# Substitutions in a minibinder against a 2OG-Fe(II) oxygenase superfamily-like protein

Target, a 2OG-Fe(II) oxygenase superfamily-like protein: MLDFIEEYTLPEKICDDLIRYYKNNKEHKSLGYVGDVTGKVNINYKKSTDVYFFNSSNNKTVCKFFNYLSQAVRDYSQKYQLKLPVKTFISNNIQHYKPGEGFPALHYERASMSSLKRELVYMLYCNTLKNGGTHFPNQEKTLKAVKGKLYIWPAGFTHPHQGVICKTKEKYIVTGWFENCEK

Starting minibinder: SKKAAKALEDLKIIYVKQNESGGHSKTGKSDSEIAEELEKMSEKELVEVLEKTKLTEQSKKVKEKAKRVLESA

All structures and effects on binding described here were computational predictions, and none was measured.

## Helix 1 and its neighbours

The first variant carried p.Lys17Leu in binder helix 1. Lys17 had no assignable contacts, because the starting design could not be placed reliably on the target. Following the substitution, the complex was predicted to be more stable, and this variant became the reference. Leu17 rested against target Tyr52, whose ring probably suited a nonpolar neighbour better than a charged one.

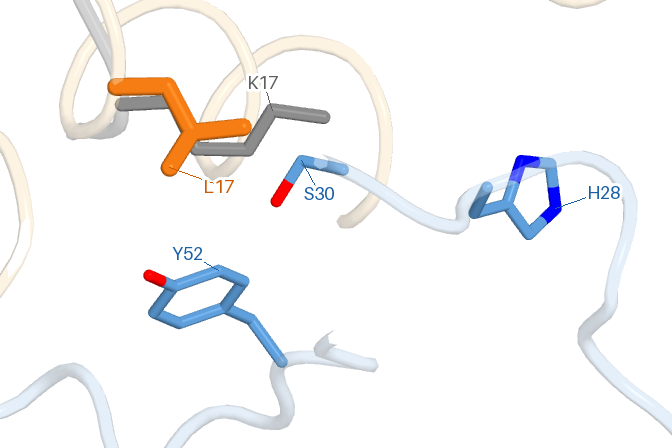
Binder p.Lys17Leu near target His28, Ser30 and Tyr52, with the old side chain gray, the new one orange and target residues blue. In every panel, a dashed line is a polar contact in that particular model; the text goes by what most predictions agree on, which may be fewer bonds.

The next variant combined p.Ile13Val and p.Gln58Glu. Ile13 had lain against target Tyr52 and Phe54, while Gln58, in helix 4, had grazed target Lys26 through Ser30. In the model this looked like a large step backward, with no dependable docking. Valine may have covered the rings less fully, or the new charge may have repelled target Glu27. Neither substitution was kept.

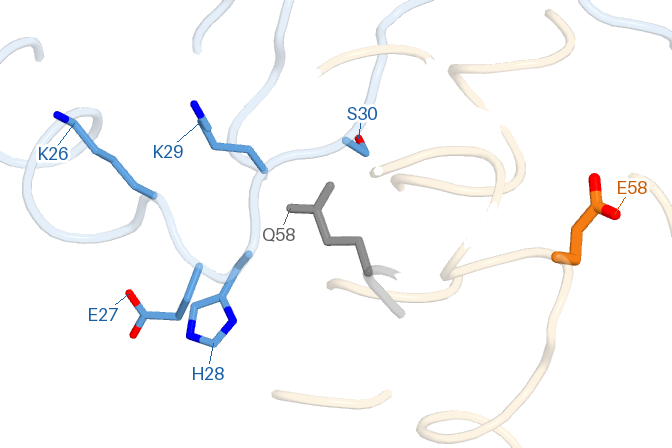
Binder p.Gln58Glu, overlaid on the reference pose, beside target Lys26 through Ser30.

The pair p.Leu17Met and p.Glu20Tyr replaced the leucine on target Tyr52 and a loop glutamate that formed a salt bridge with target Arg118. Predicted affinity turned out much higher, and both substitutions entered the reference. The binder shifted, with Met17 reaching target His28 and Tyr52, and Tyr20 meeting target Phe89. Binder Ile13 moved from target Tyr52 to His28, and binder Asp31 exchanged a hydrogen bond to target Trp177 for packing against it. Better coverage of aromatic surface plausibly outweighed the lost salt bridge.

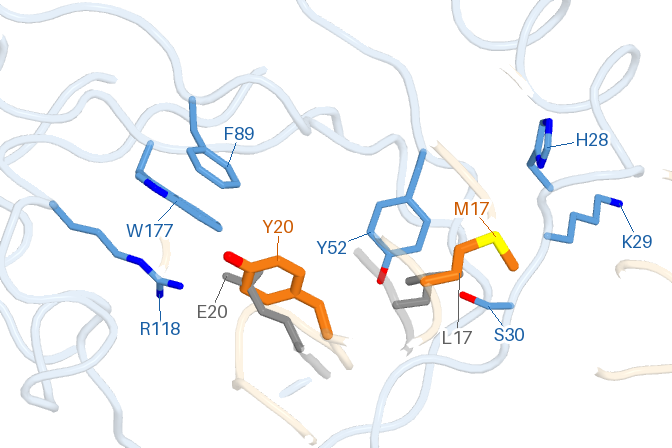
Binder p.Leu17Met and p.Glu20Tyr among target His28, Tyr52, Phe89, Arg118 and Trp177.

Another variant joined p.Gln18Gly, at a helix position without persistent target contact, to p.Tyr20Glu, which removed the ring lying on target Phe89. The modelled complex was far less stable and lacked a reliable binding mode, so the reference stood. Loss of the ring was a likely contributor, although glycine could also have loosened helix 1.

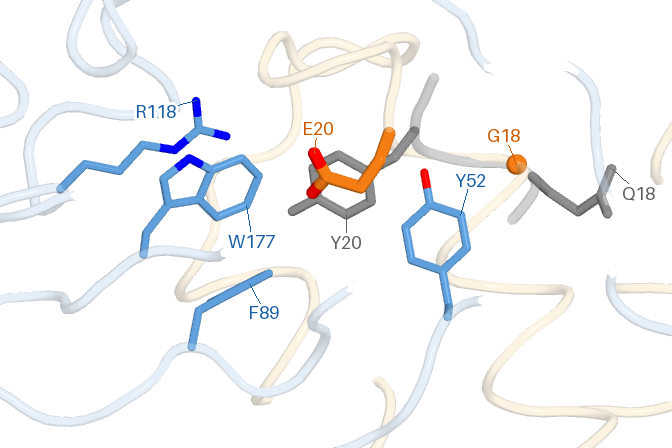
Binder p.Tyr20Glu and p.Gln18Gly with target Tyr52, Phe89, Arg118 and Trp177.

## The loop, helix 2 and flanking positions

Substitutions p.Gly23Lys and p.Asp31Val were made together. The Gly23 backbone had hydrogen-bonded to target Arg118. Asp31 had formed a salt bridge with that arginine, contacted target Phe89 and Trp177, and shared a backbone hydrogen bond with target Ser114. Computationally, the variant was a major setback and was dropped, its position on the target uncertain. Adding a positive charge and removing a negative one beside an arginine may both have been costly.

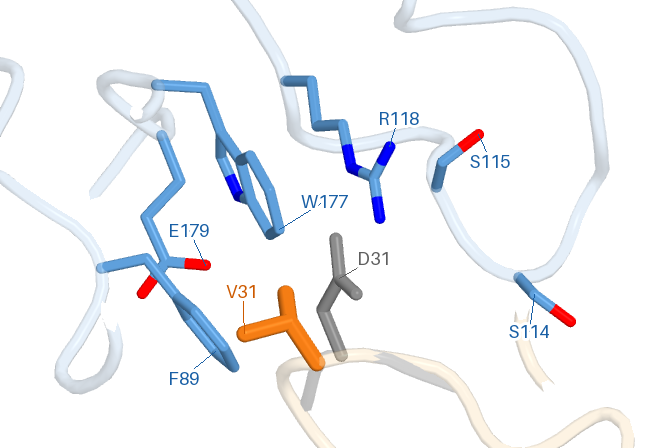
Binder p.Asp31Val, overlaid on the reference pose, near target Phe89, Ser114, Arg118 and Trp177.

With p.Leu38Phe and p.Gln58Tyr, rings replaced side chains that had touched target Ile90 and Glu27, respectively. Computed affinity came out lower, and the reference was retained. Both contacts survived, while Phe38 also reached target Phe54 and Tyr58 hydrogen-bonded to the backbone of target Glu27. Binder Ala35 settled against target Phe89 and Ile90, but binder Glu9 left target Ser57. These mostly added contacts did not explain the decline.

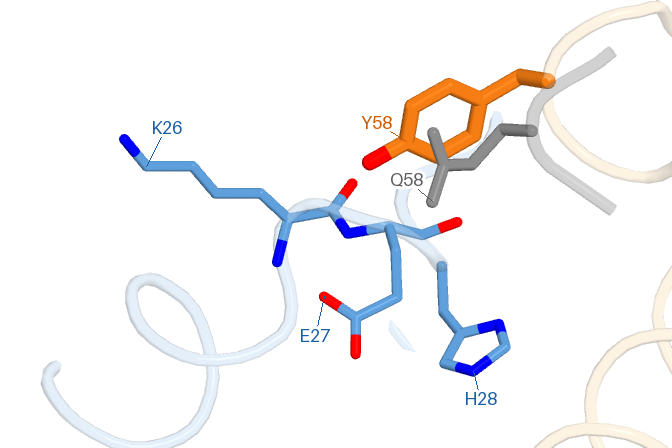
Binder p.Gln58Tyr beside target Lys26, Glu27 and His28.

The pair p.Lys12Glu and p.Gly22Ala altered a lysine lying on target Phe54 and a glycine skimming target Tyr33, Lys46, Asp50 and Tyr52. The complex was predicted to be much less stable, with no trustworthy placement, and the pair was discarded. Glutamate may have suited the ring less well than lysine's long chain, or the loop may have lacked room for a methyl group.

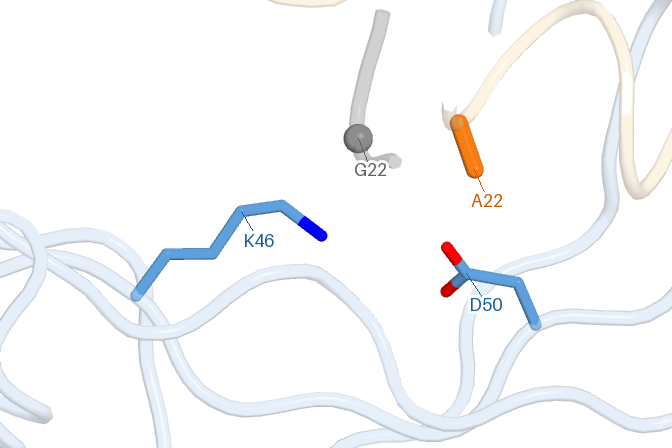
Binder p.Gly22Ala, overlaid on the reference pose, near target Lys46 and Asp50.

Next, p.Gly23Val accompanied p.Leu38Ala, affecting the backbone link to target Arg118 and the contact with target Ile90. By prediction this was a substantial step backward, and it was not adopted. No clear docking remained. Valine's branch might have strained the loop, while alanine was probably too short to replace leucine's packing.

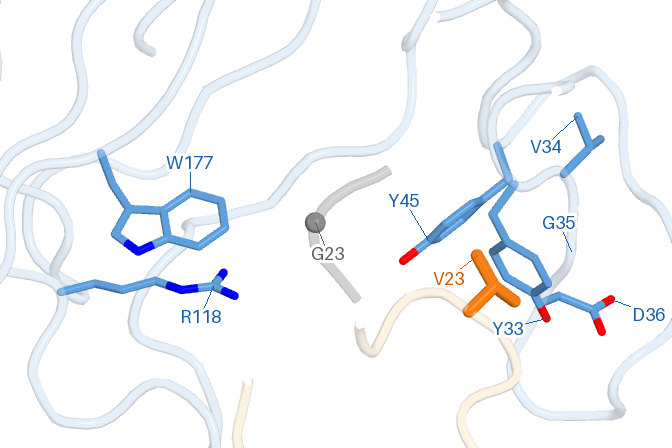
Binder p.Gly23Val, overlaid on the reference pose, among target Tyr33, Val34, Arg118 and Trp177.

Substitutions p.Lys12Val and p.Gly22Val revisited the lysine on target Phe54 and the glycine near target Asp50. Expected affinity fell sharply, the binding mode became uncertain, and the reference stayed. As with alanine, a side chain at binder position 22 may have crowded the target, but Lys12 had been replaced both times and could equally have mattered.

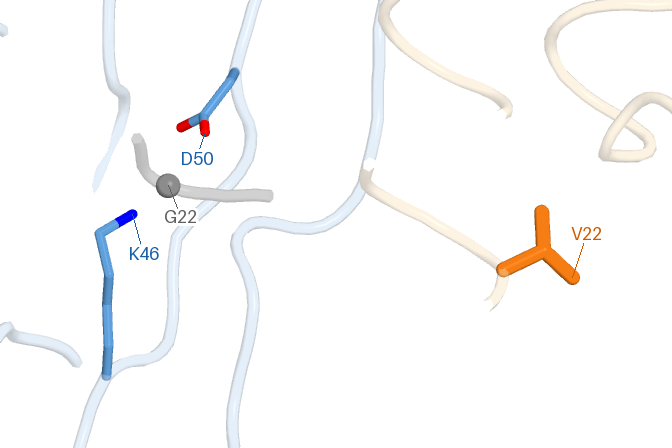
Binder p.Gly22Val, overlaid on the reference pose, near target Lys46 and Asp50.

In the following variant, p.Asp31Glu lengthened the acid paired with target Arg118, and p.Gln58Tyr again replaced the glutamine on target Glu27. The computed complex was far less stable, could not be positioned reliably, and was set aside. Because Tyr58 had allowed docking earlier, suspicion fell mainly on Glu31, whose extra length may have fitted poorly among target Phe89, Trp177 and Arg118.

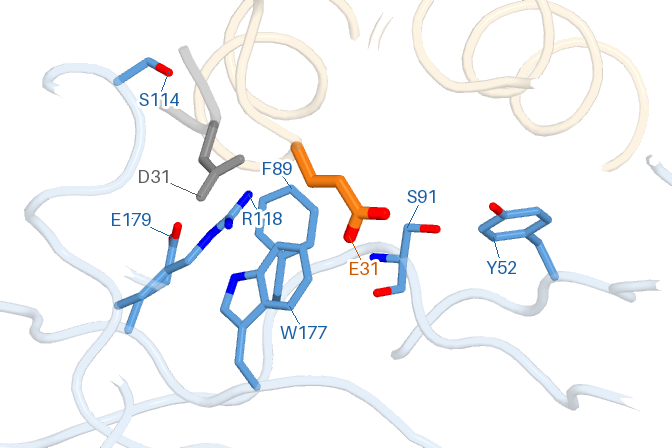
Binder p.Asp31Glu among target Phe89, Ser114, Arg118 and Trp177.

The pair p.Lys29Val and p.Ala35Leu changed residues that had only brushed target Ser114 and Phe89, respectively. The model showed a severe setback with no settled pose, and neither was carried forward. Leucine may have been too bulky where helix 2 approached the target, or valine may have disturbed the loop.

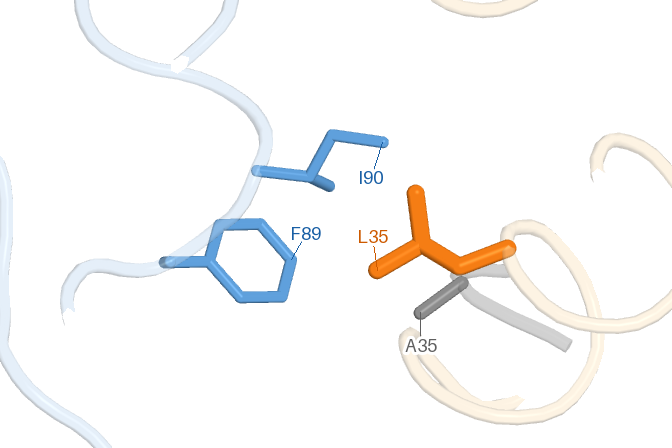
Binder p.Ala35Leu beside target Phe89 and Ile90.

On its own, p.Tyr20Val exchanged the ring on target Phe89 for a small branched side chain. Predicted affinity proved much lower, so Tyr20 was kept. Val20 made only glancing contact with target Tyr52, and a regained hydrogen bond from binder Asp31 to target Trp177 did not compensate. This isolated substitution suggested that the site needed tyrosine's reach or flat surface, beyond simple hydrophobicity.

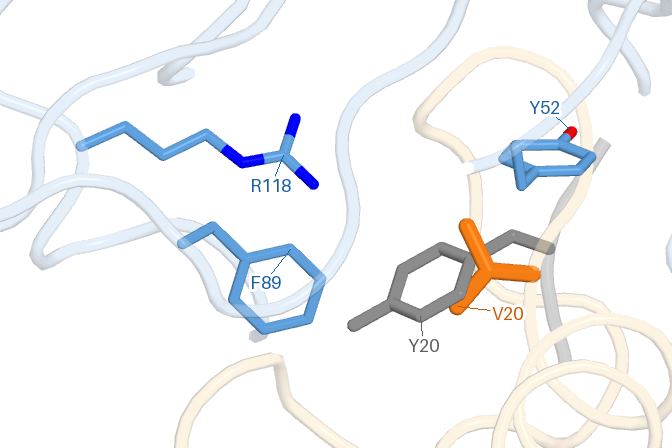
Binder p.Tyr20Val near target Tyr52, Phe89 and Arg118.

Substitutions p.Lys29Asn and p.Gln58Arg altered the light contact with target Ser114 and the packing against target Glu27. The resulting complex was predicted to be less stable, leaving the reference in place. Asn29 still grazed target Ser114. Arg58 stayed against target Glu27 and hydrogen-bonded to the backbone of target Lys26, while the binder Gly22 backbone bonded to target Tyr52. The contacts offered no clear reason for the loss.

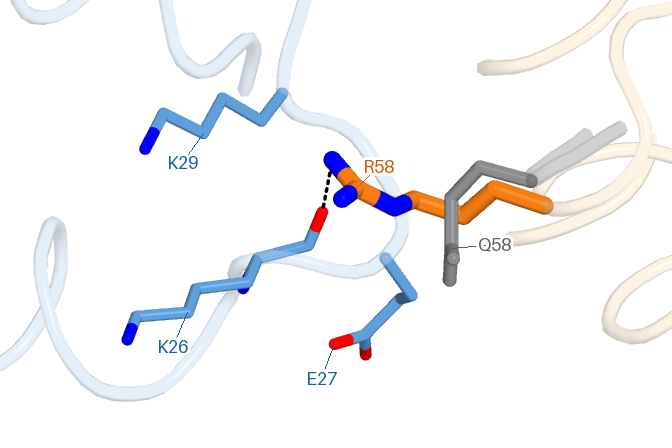
Binder p.Gln58Arg beside target Lys26, Glu27 and Lys29.

## The target-facing side of helix 1

One variant paired p.Ile14Ala with p.Ser21Arg. Ile14 had been at the edge of target His28, and Ser21 had hydrogen-bonded to the backbone of target Tyr33. In the calculation this looked like a step backward, and it was not retained. Ala14 had no lasting contact, and Arg21 lay against target Tyr33 without the hydrogen bond. Binder Met17 moved from target His28 to Ser30, Val16 gained target Ser91, and Gln58 lost target Glu27. The missing serine bond may have contributed.

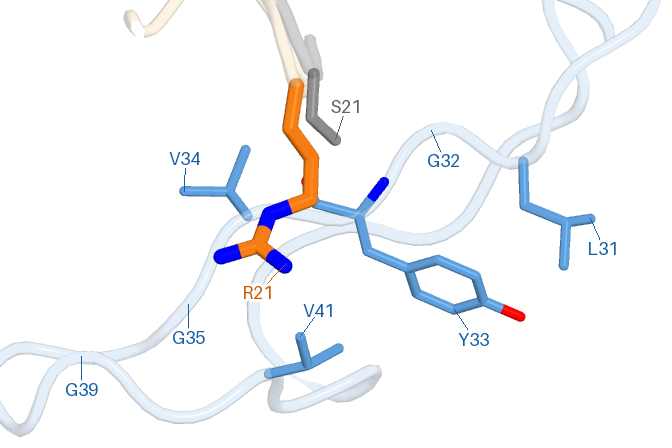
Binder p.Ser21Arg near target Gly32, Tyr33 and Val34.

The reversion p.Met17Leu removed the methionine spanning target His28 and Tyr52. Modelled affinity turned out lower, and Met17 stayed. Of those partners, Leu17 kept only Tyr52, and the binder shifted. Binder Ile13 slid from target His28 back to Tyr52, and Ser21 lost its bond to target Tyr33, although Glu9 and Ser32 gained hydrogen bonds to target Phe54 and Lys117, respectively. Methionine's longer, flexible chain apparently seated the helix better.

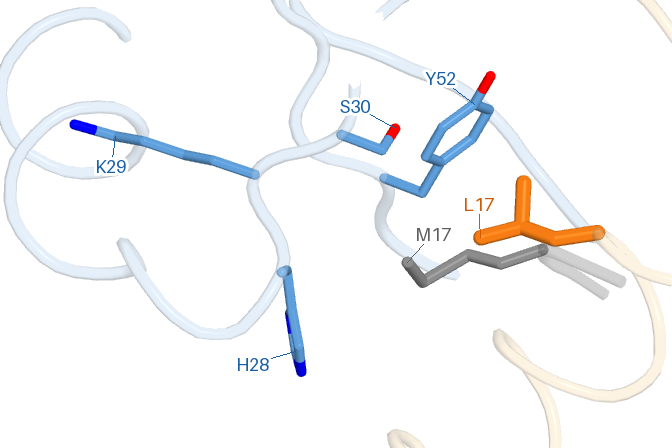
Binder p.Met17Leu near target His28, Ser30 and Tyr52.

With p.Ile13Tyr, a ring replaced the isoleucine lying against target His28 and Phe54. The complex was computed to be less stable, and the reference was unchanged. Tyr13 contacted target Tyr52 and Phe54 but not His28. Binder Glu9, Met17 and Leu38 also lost target Ser57, His28 and Ile90, respectively, suggesting that the larger side chain disturbed the surrounding fit.

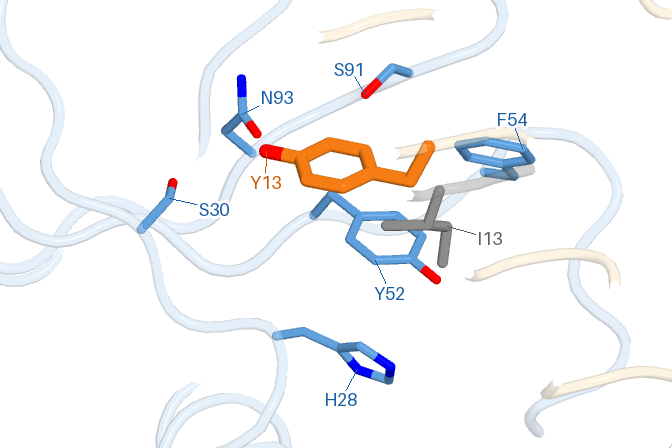
Binder p.Ile13Tyr among target His28, Tyr52 and Phe54.

Substitution p.Glu9Asn shortened and neutralized the side chain touching target Ser57. The prediction was essentially a wash, so Glu9 was retained. Asn9 lay against target Phe54, while binder Val16, Met17 and Ala35 picked up target Ser91, Ser30 and Phe89, respectively. The charge at this position seemed to matter little.

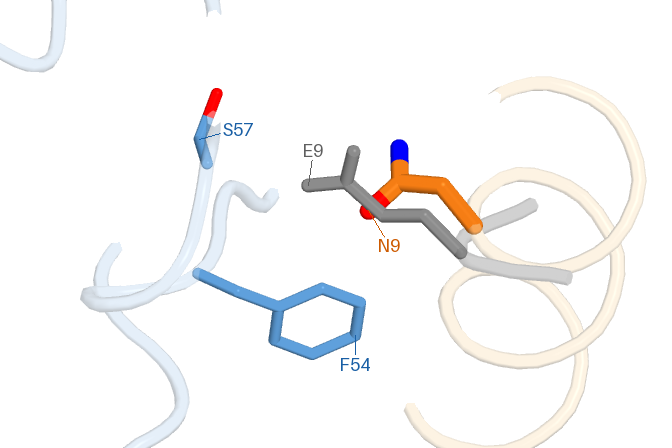
Binder p.Glu9Asn beside target Phe54 and Ser57.

## The loop ahead of helix 2

Substitutions p.Gly23Asn and p.Gly28Gln replaced the glycine whose backbone bonded to target Arg118 and another that skimmed target Ser114. Predicted affinity came out much higher, and both entered the reference. Asn23 preserved the backbone bond, added hydrogen bonds to target Asn93 and Thr175, and rested against target Trp177. The Gln28 backbone bonded to target Ser114. Elsewhere, the binder Tyr20 backbone bonded to target Tyr52, and Val16 and Met17 gained target Ser91 and Ser30, while Glu9 left target Ser57. A compact amide plausibly suited this polar site, and replacing glycines may have stiffened the loop, but the two effects were not separated.

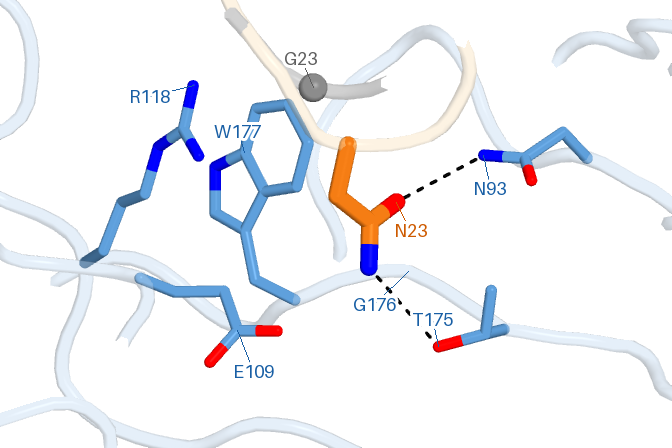
Binder p.Gly23Asn among target Asn93, Arg118, Thr175 and Trp177.

## The interface as a whole

That last variant was the best overall, carrying p.Lys17Met, p.Glu20Tyr, p.Gly23Asn and p.Gly28Gln. It docked confidently and was predicted to bind far better than the starting design.

Final minibinder: SKKAAKALEDLKIIYVMQNYSGNHSKTQKSDSEIAEELEKMSEKELVEVLEKTKLTEQSKKVKEKAKRVLESA

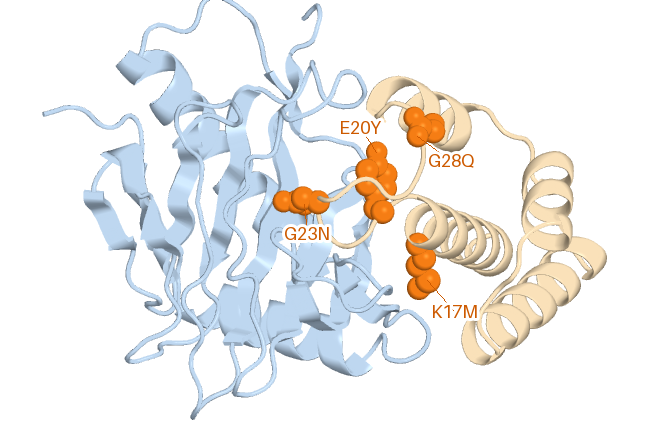
The whole final complex, with the target pale blue, the binder pale orange and side chains that differ from the start as orange spheres.

The predictions favored close coverage of the target's exposed rings. Binder Ile13, Val16 and Met17 together covered target His28, Tyr52 and Phe54, with isoleucine preferred over tyrosine at 13 and methionine over leucine at 17. Position 20 favored a large aromatic side chain, with Tyr20 ultimately touching target Tyr52, Phe89 and Trp177.

The polar surface favored short, well-placed partners, although this evidence came from paired substitutions. These were binder Ser21 at the backbone of target Tyr33, Asn23 at target Asn93 and Thr175, and Asp31 at target Arg118. Backbone bonds from binder Gly22 to target Asp50 and Tyr52, and from Gln28 to target Ser114, supplemented them.

The predictions argued against valine at binder position 20 and, less decisively, against replacing Lys12, Gly22, Lys29, Asp31, Leu38 or Gln58, enlarging Ala35, or placing lysine or valine at 23. They favored side chains of matching size and polarity over added contacts alone.